# An antibody Fv against an Actinomycetota thioesterase domain-containing protein

The starting design was an antibody Fv that lay across several strands and adjoining loops of its target, a thioesterase domain-containing protein from Actinomycetota. Every complex described here was modelled, and each binding outcome was predicted from those models rather than measured.

Target sequence: MANAEQPSDPPAAKPDGAALARGWLESSPFVALLGIRLERMEPDRADLSMPFSDSLPTLGDIVHGGAISSLIDTAAATAAWSGAEVPERPRASTVGLTVDFLAPARRQGLAAHARVVRRGGTGLCFCQVSVAADDGTQVALALVTYQL

Starting design: VH: EVQLQESGPSLVKPSQTLSLTCSVTGDSVTDDAWSWIRKFPGNKLEYMGYIDVDGFTYYHPSLKSRISITRDTSKNQYYLQLNSVTTEDTATYYCASQQKMVWGAGTTVTVSS VL: DIVLTQSPATLSVTPGDSVSLSCRASQSIYSNLHWYQQKSHESPRLLIKYADELESGIPSRFSGSGSGTDFTLSINSVETEDFGMYFCQQRQPFSSTFGGGTKLEIK

Backbone model:
Amino acid sequence: MANAEQPSDPPAAKPDGAALARGWLESSPFVALLGIRLERMEPDRADLSMPFSDSLPTLGDIVHGGAISSLIDTAAATAAWSGAEVPERPRASTVGLTVDFLAPARRQGLAAHARVVRRGGTGLCFCQVSVAADDGTQVALALVTYQL
Amino acid sequence: EVQLQESGPSLVKPSQTLSLTCSVTGDSVTDDAWSWIRKFPGNKLEYMGYIDVDGFTYYHPSLKSRISITRDTSKNQYYLQLNSVTTEDTATYYCASQQKMVWGAGTTVTVSS
Amino acid sequence: DIVLTQSPATLSVTPGDSVSLSCRASQSIYSNLHWYQQKSHESPRLLIKYADELESGIPSRFSGSGSGTDFTLSINSVETEDFGMYFCQQRQPFSSTFGGGTKLEIK
Repeated sequence: MANAEQPSDPPAAKPDGAALARGWLESSPFVALLGIRLERMEPDRADLSMPFSDSLPTLGDIVHGGAISSLIDTAAATAAWSGAEVPERPRASTVGLTVDFLAPARRQGLAAHARVVRRGGTGLCFCQVSVAADDGTQVALALVTYQL
Repeated sequence: EVQLQESGPSLVKPSQTLSLTCSVTGDSVTDDAWSWIRKFPGNKLEYMGYIDVDGFTYYHPSLKSRISITRDTSKNQYYLQLNSVTTEDTATYYCASQQKMVWGAGTTVTVSS
Repeated sequence: DIVLTQSPATLSVTPGDSVSLSCRASQSIYSNLHWYQQKSHESPRLLIKYADELESGIPSRFSGSGSGTDFTLSINSVETEDFGMYFCQQRQPFSSTFGGGTKLEIK
């Protein structure tokens, strides 16, 4: 007895990682505090922005390295979820974050481009993130290990 | 000192592709983000998009189905390609440095039969 | 979609007058506002960046102020070479828009 083909209308889909990431970005108080926005998302890729605001500098006009690191962490997490299915008991965390700060970002909005370069069998995701200012300055490069 | 010069056709027919070149001197095309901006008759300016130091591109949403910005590091140039033009694409087109905030002289393109 | 509204559209003055040009953003852009001058048949020239930073080589009679949504370009004692179009620009990652311009013309 052959299996019948599924109808053209799919059943209600389980929440996917892209939907989870979008929801988290919209509701997170810290993401809102920093003004971090999702710009584009594809499986294993995410582009986020952090427009300049007066709350981001250390002293004067230089964007705080912690704010940049937070943008990187958020972008990596988004990329990691964008290509994943939500497990039954979702637990996720950043395991490691290494940032090379290449140039100061003075009064600049920032764009982060994250991609998953490797997925491990236990839900470990290895991500690369690059950060550029809107004036074209390359601000940071990072490696992030994220556990789904 | 950074200098930018646009080049390309001054007349393009509707439905064709507009292709422009920006030649960069005094800087490497890989050391900045490079944009295209156009000024319509009536002095309205529109930011069309850019290509950043890492080669990532951003395009104005109204154009993103038709626009491509690319670069050639060996020639120190970057390019605009705008598909399926209409008379509403008639404008003066400028290339510009994002970091230096310097513009080229501009090139006027007329879209007409 | 950040809209910049410049006013007035045209400002007619006599050389020696002091003037202020307005740019208003539809939402906060903090200090991410730049001012350009464009004379006929010339490319735009940067005057002020980040709301209040005078670009090198620009006369000190130009100044900028404001933050958030309301920004002003001031010209103290207009000179004949100052007549032309003035544009504001906001620039954020993945977003840049221009104001409609103010024409500064001789009365």

Numbering is sequential along each chain. Binder residues carry the label VH or VL, and unlabelled residues belong to the target.

VH V53, VH D54, VH Q98 and VH Q99 met the target loop from D134 to Q138. VH F56, VL P93 and VL F94 rested on the strands, around S49, A111 and H113. VL Y30 and VL Q92 covered the loop from P51 to S53, while VL Y50, VL D52 and VL E53 gathered around R107.

Each mutant was made from, and compared with, the best design so far, called the baseline.

## The loops around target G136 and R107

The first mutant combined two VH edits, T to K at position 30 and V to Y at position 53, and was predicted to bind more tightly. Neither residue at VH position 30 kept a steady contact. At VH position 53, valine had touched G136, whereas the larger tyrosine reached A132 and Q138. That reach was a plausible cause, though this mutant alone could not separate the edits. Both entered the baseline.

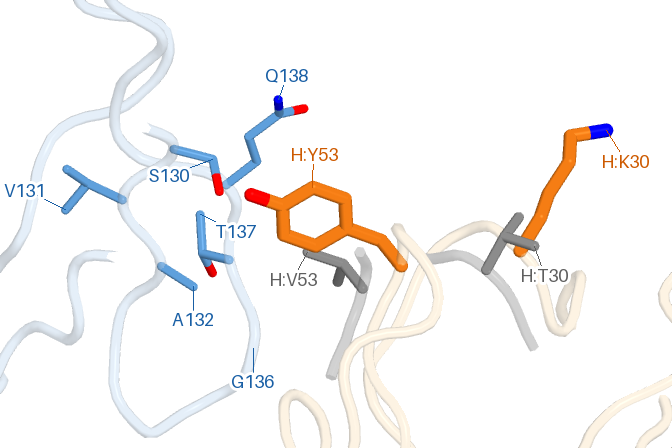
V to Y at VH position 53 and T to K at VH position 30, with old side chains gray, new ones orange and target residues, including A132, G136 and Q138, blue. In every panel, a dashed line is a polar contact in that particular model; some don't hold up in repeat predictions, and the text doesn't count them.

With S to D at position 31 of VL, the modelled interface deteriorated. Serine had only grazed F52 and R107. Aspartate formed a salt bridge with R107, but VL Y50 lost its packing on R107 and Q108, and VH Q98 its packing on D135. The new charge pair may have cost more in packing than it returned, and serine stayed.

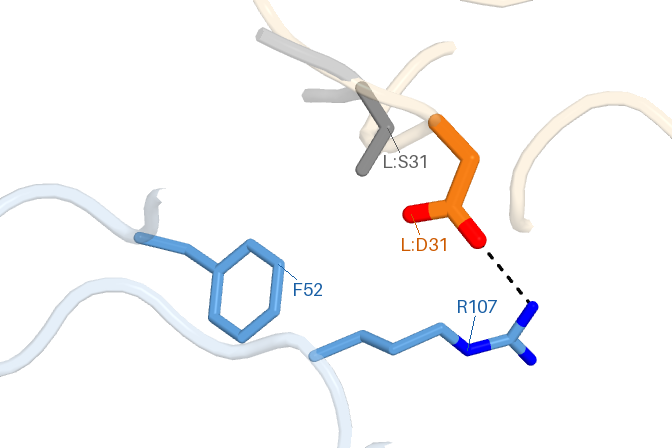
S to D at VL position 31, beside target F52 and R107.

D to T at position 32 of VH improved the modelled interface. Aspartate had made marginal contact with D135, while threonine settled against G136. Removing a negative charge beside an acidic loop probably helped, as may the new packing. The edit was carried forward, despite the loss of VL Y50's hydrogen bond to Q108 and VL R91's packing on D135.

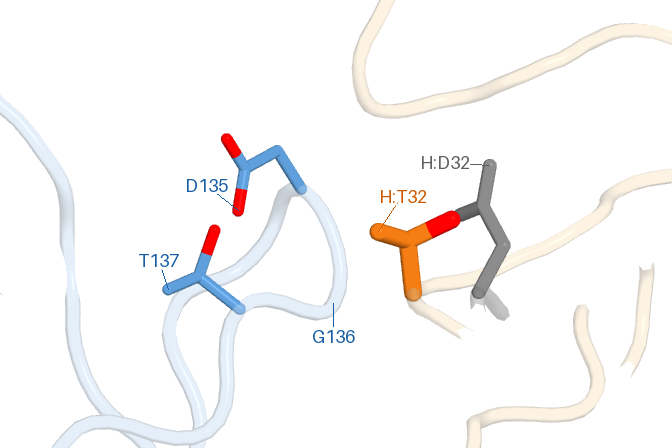
D to T at VH position 32, with target D135, G136 and T137.

The reversal Y to V at position 53 of VH was predicted to bind more weakly. Valine touched G136 and Q138 but fell short of A132, and VH T32 exchanged its packing on G136 for a hydrogen bond to the D135 backbone. This single edit showed that the tyrosine itself contributed, and it was retained.

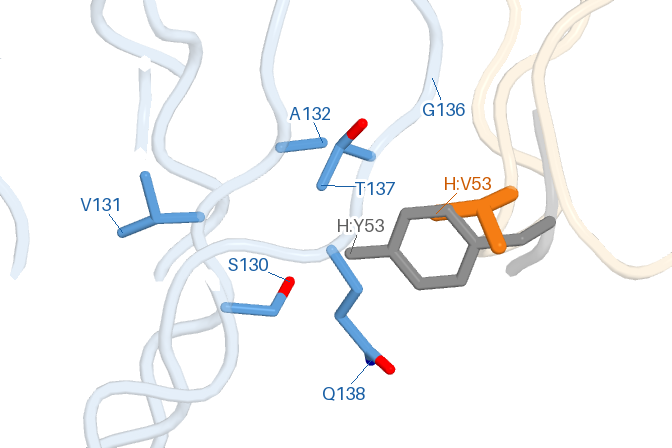
Y to V at VH position 53, near target A132, G136 and Q138.

## The target strands and the F52 loop

A mutant pairing A to Y at position 33 of VH with P to M at position 93 of VL was predicted to bind far worse. Tyrosine packed against A132 and G136, where alanine had scarcely met the loop, and VH T32 lost its contact with G136. Methionine gave up proline's contacts with S49, G109 and L110, lying instead against A111 and A132 to D134. Crowding in VH or a less rigid VL loop could have been responsible. Neither edit was kept.

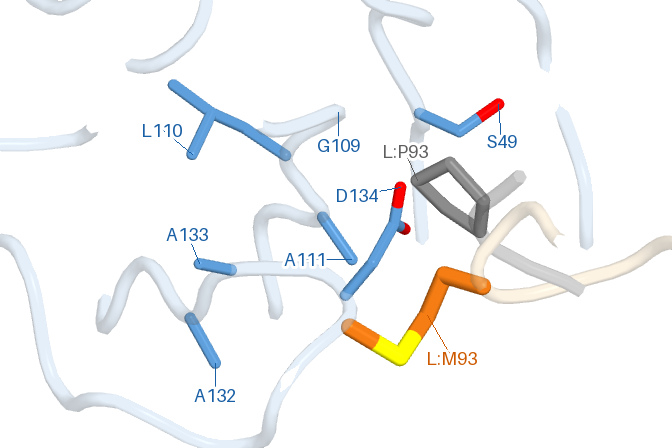
P to M at VL position 93, with target S49, G109 to A111 and A132 to D134.

N to L at position 32 of VL left predicted binding about the same. Asparagine's hydrogen bond to the F52 backbone gave way to packing against F52 and R107. VL Q92 picked up a bond to that backbone and VL Y30 reached D54, but R107 lost its hydrogen bond with VL Y50 and its salt bridge with VL D52. Gains and losses apparently cancelled, and the baseline stood.

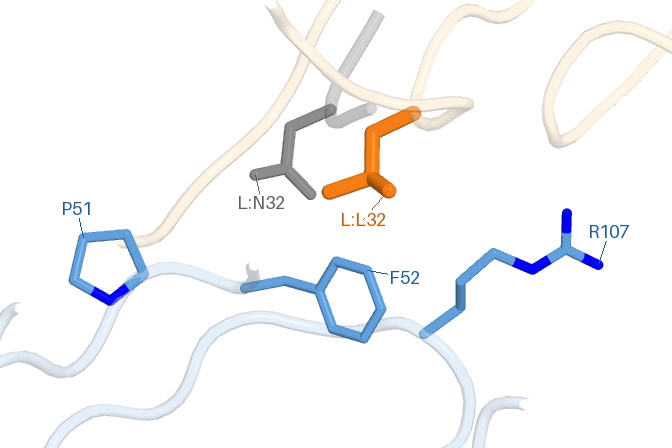
N to L at VL position 32, among target P51, F52 and R107.

After Y to F at position 30 of VL, the modelled interface was neither better nor worse. Phenylalanine no longer touched P51 but still covered F52 and S53, suggesting that the hydroxyl added little. The baseline kept tyrosine.

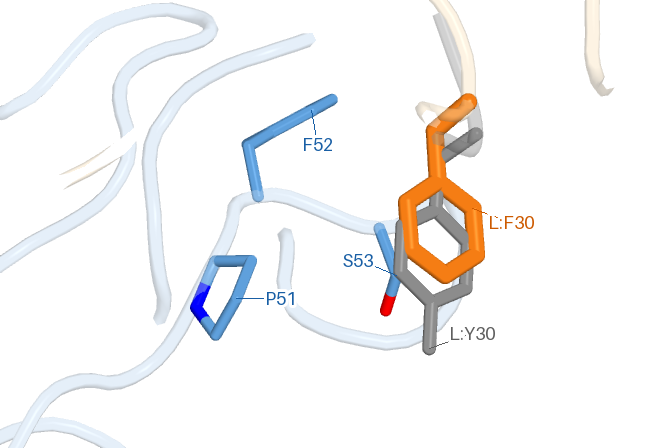
Y to F at VL position 30, alongside target P51, F52 and S53.

F to I at position 94 of VL weakened predicted binding. The ring had spanned E39, D47, S49, A111 and H113, whereas isoleucine reached only E39 and A111. A broad, flat side chain seemed to cover these strands better than a compact, branched one. New hydrogen bonds elsewhere did not compensate, and the edit was dropped.

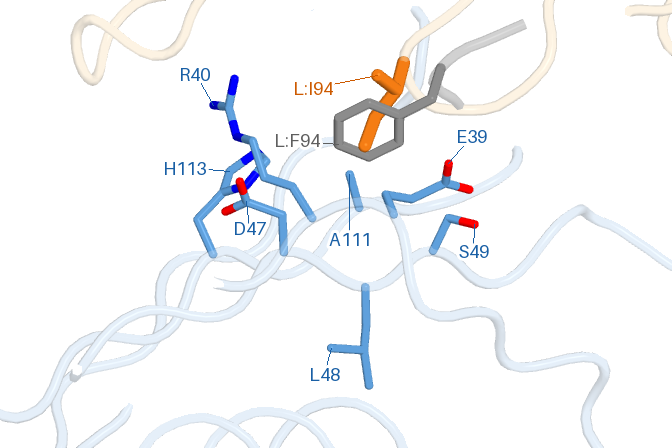
F to I at VL position 94, over target E39, D47, S49, A111 and H113.

## CDR-H1, CDR-H2 and the VL contacts at target R107 and D134

The mutant with Y to T at position 53 of VH was predicted to bind worse. Threonine lost A132 and merely brushed G136 and Q138. As with valine, VH T32 came off G136. Both short, branched residues thus trailed tyrosine, which suggested that reach mattered more than simply having a hydroxyl. Tyrosine remained.

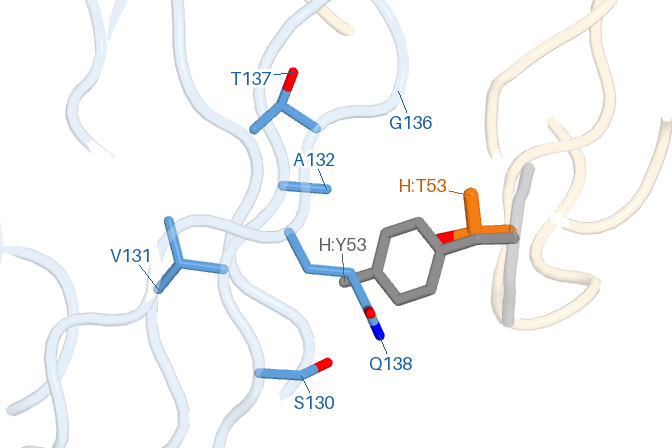
Y to T at VH position 53, with target A132, G136 and Q138.

Two VL edits together, Y to L at position 50 and R to I at position 91, made the modelled interface deteriorate sharply. Leucine still lay against R107 but lacked the backbone hydrogen bond to it. Isoleucine touched D134 but could not replace arginine's salt bridge, and VH Q98 stopped packing on D135. Either lost polar interaction might have mattered, and both edits were discarded.

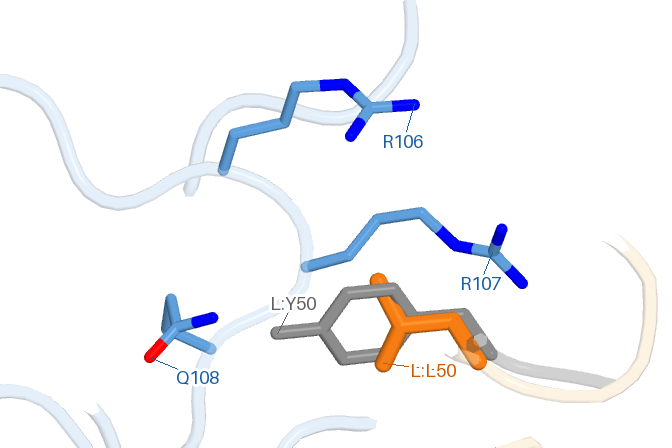
Y to L at VL position 50, beside target R106, R107 and Q108.

T to N at position 32 of VH gave a mutant predicted to bind more weakly. Both residues packed against G136, so the contacts did not explain the difference. Threonine stayed, having outperformed both aspartate and asparagine here. Being uncharged was evidently not enough to match it.

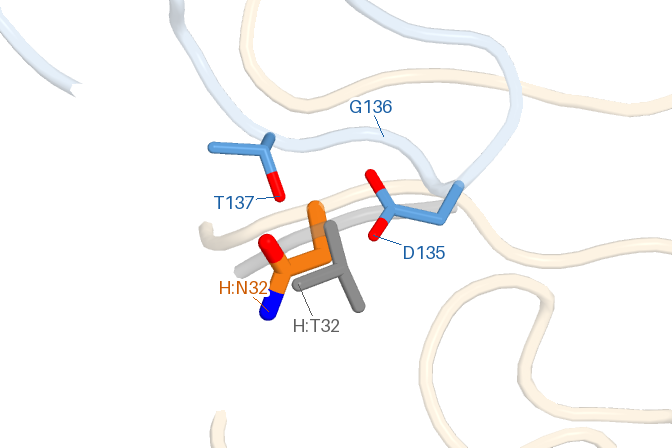
T to N at VH position 32, near target D135, G136 and T137.

## The VL loops and CDR-H2

With F to P at position 94 of VL, predicted binding became far worse. The mutant could not be placed on the target reliably, so its contacts were unknown. Proline removed the aromatic ring that had covered the strands and, following VL P93, may also have distorted the loop. Phenylalanine was retained.

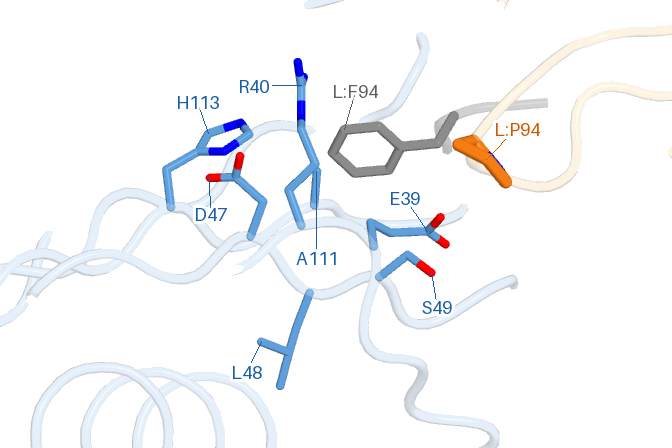
F to P at VL position 94, laid onto the baseline's pose, with target E39, D47, S49, A111 and H113.

E to D at position 53 of VL made no appreciable difference to predicted binding. Glutamate had formed salt bridges with R106 and R107 while sitting near the like-charged D61. The shorter aspartate hardly reached R107, so lost attraction may have been offset by relieved repulsion. The baseline was unchanged.

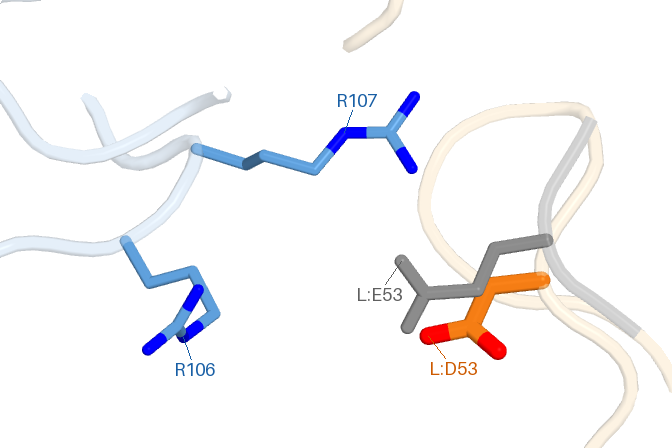
E to D at VL position 53, with target R106 and R107.

N to Q at position 32 of VL was predicted to bind better. Asparagine had bonded to the F52 backbone. Glutamine, one methylene longer, packed against F52 and hydrogen-bonded to the R107 backbone. VL Q92 bonded to the F52 backbone, VL Y30 reached D54, and VH Y53 gained a hydrogen bond to S130. Leucine had produced the same gains at VL Q92 and VL Y30, so glutamine's advantage may have lain in adding a polar contact at R107 where leucine had cost some. This mutant became the baseline.

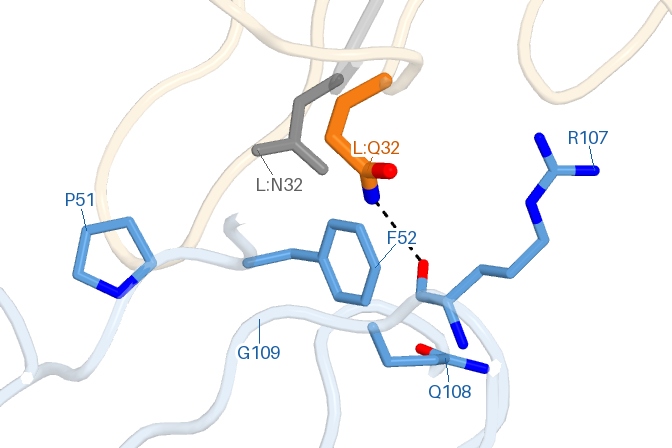
N to Q at VL position 32, with target P51, F52 and R107 to G109.

Combining F to G at position 56 of VH with P to G at position 93 of VL greatly weakened predicted binding. The phenylalanine's packing on R40, D47 and H113 vanished. Proline had fitted against S49, P51, G109, L110 and D134, whereas its replacement only skimmed the surface. Glycine removed packing at both sites and probably loosened the loops, but each edit's share was unknown. Neither was adopted.

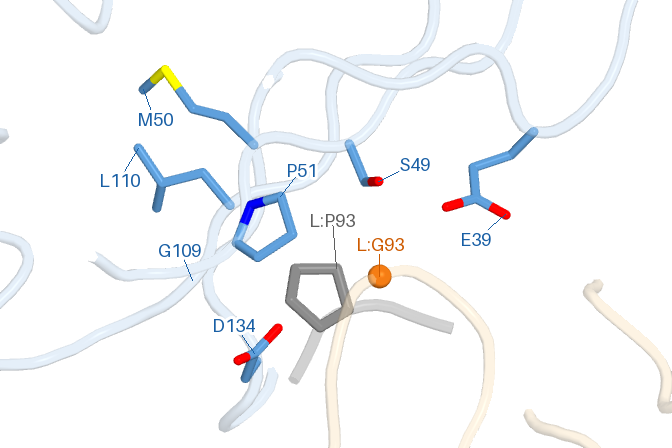
P to G at VL position 93, among target S49, P51, G109, L110 and D134.

## The whole interface

The best design carried T to K at position 30, D to T at position 32 and V to Y at position 53 in VH, plus N to Q at position 32 in VL. It was predicted to bind far better than the starting design, and its interface was modelled with confidence.

Final design: VH: EVQLQESGPSLVKPSQTLSLTCSVTGDSVKDTAWSWIRKFPGNKLEYMGYIDYDGFTYYHPSLKSRISITRDTSKNQYYLQLNSVTTEDTATYYCASQQKMVWGAGTTVTVSS VL: DIVLTQSPATLSVTPGDSVSLSCRASQSIYSQLHWYQQKSHESPRLLIKYADELESGIPSRFSGSGSGTDFTLSINSVETEDFGMYFCQQRQPFSSTFGGGTKLEIK

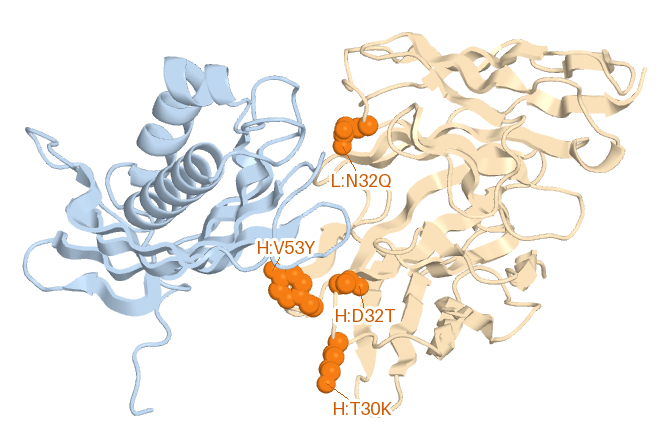
The final complex, with the target pale blue, the binder pale orange and side chains that differ from the start as orange spheres.

Along the target loop from D134 to Q138, the predictions favored threonine at VH position 32 and a long aromatic tyrosine at VH position 53, with VH Q98 and VH Q99 supplying hydrogen bonds. VH K30 had no demonstrated role. Between F52 and R107, they favored glutamine at VL position 32, able both to pack and to hydrogen-bond. Over the strands, they favored the broad ring of VL F94.

VH F56, VL Y50, VL R91 and VL P93 also appeared worth preserving, though they were changed only in paired edits. VL position 30 accepted tyrosine or phenylalanine, and VL position 53 either acidic residue. The predictions argued against short side chains at VH position 53, aspartate or asparagine at VH position 32, removing the rings that covered the strands, and aspartate at VL position 31, whose new salt bridge came with a loss of existing packing.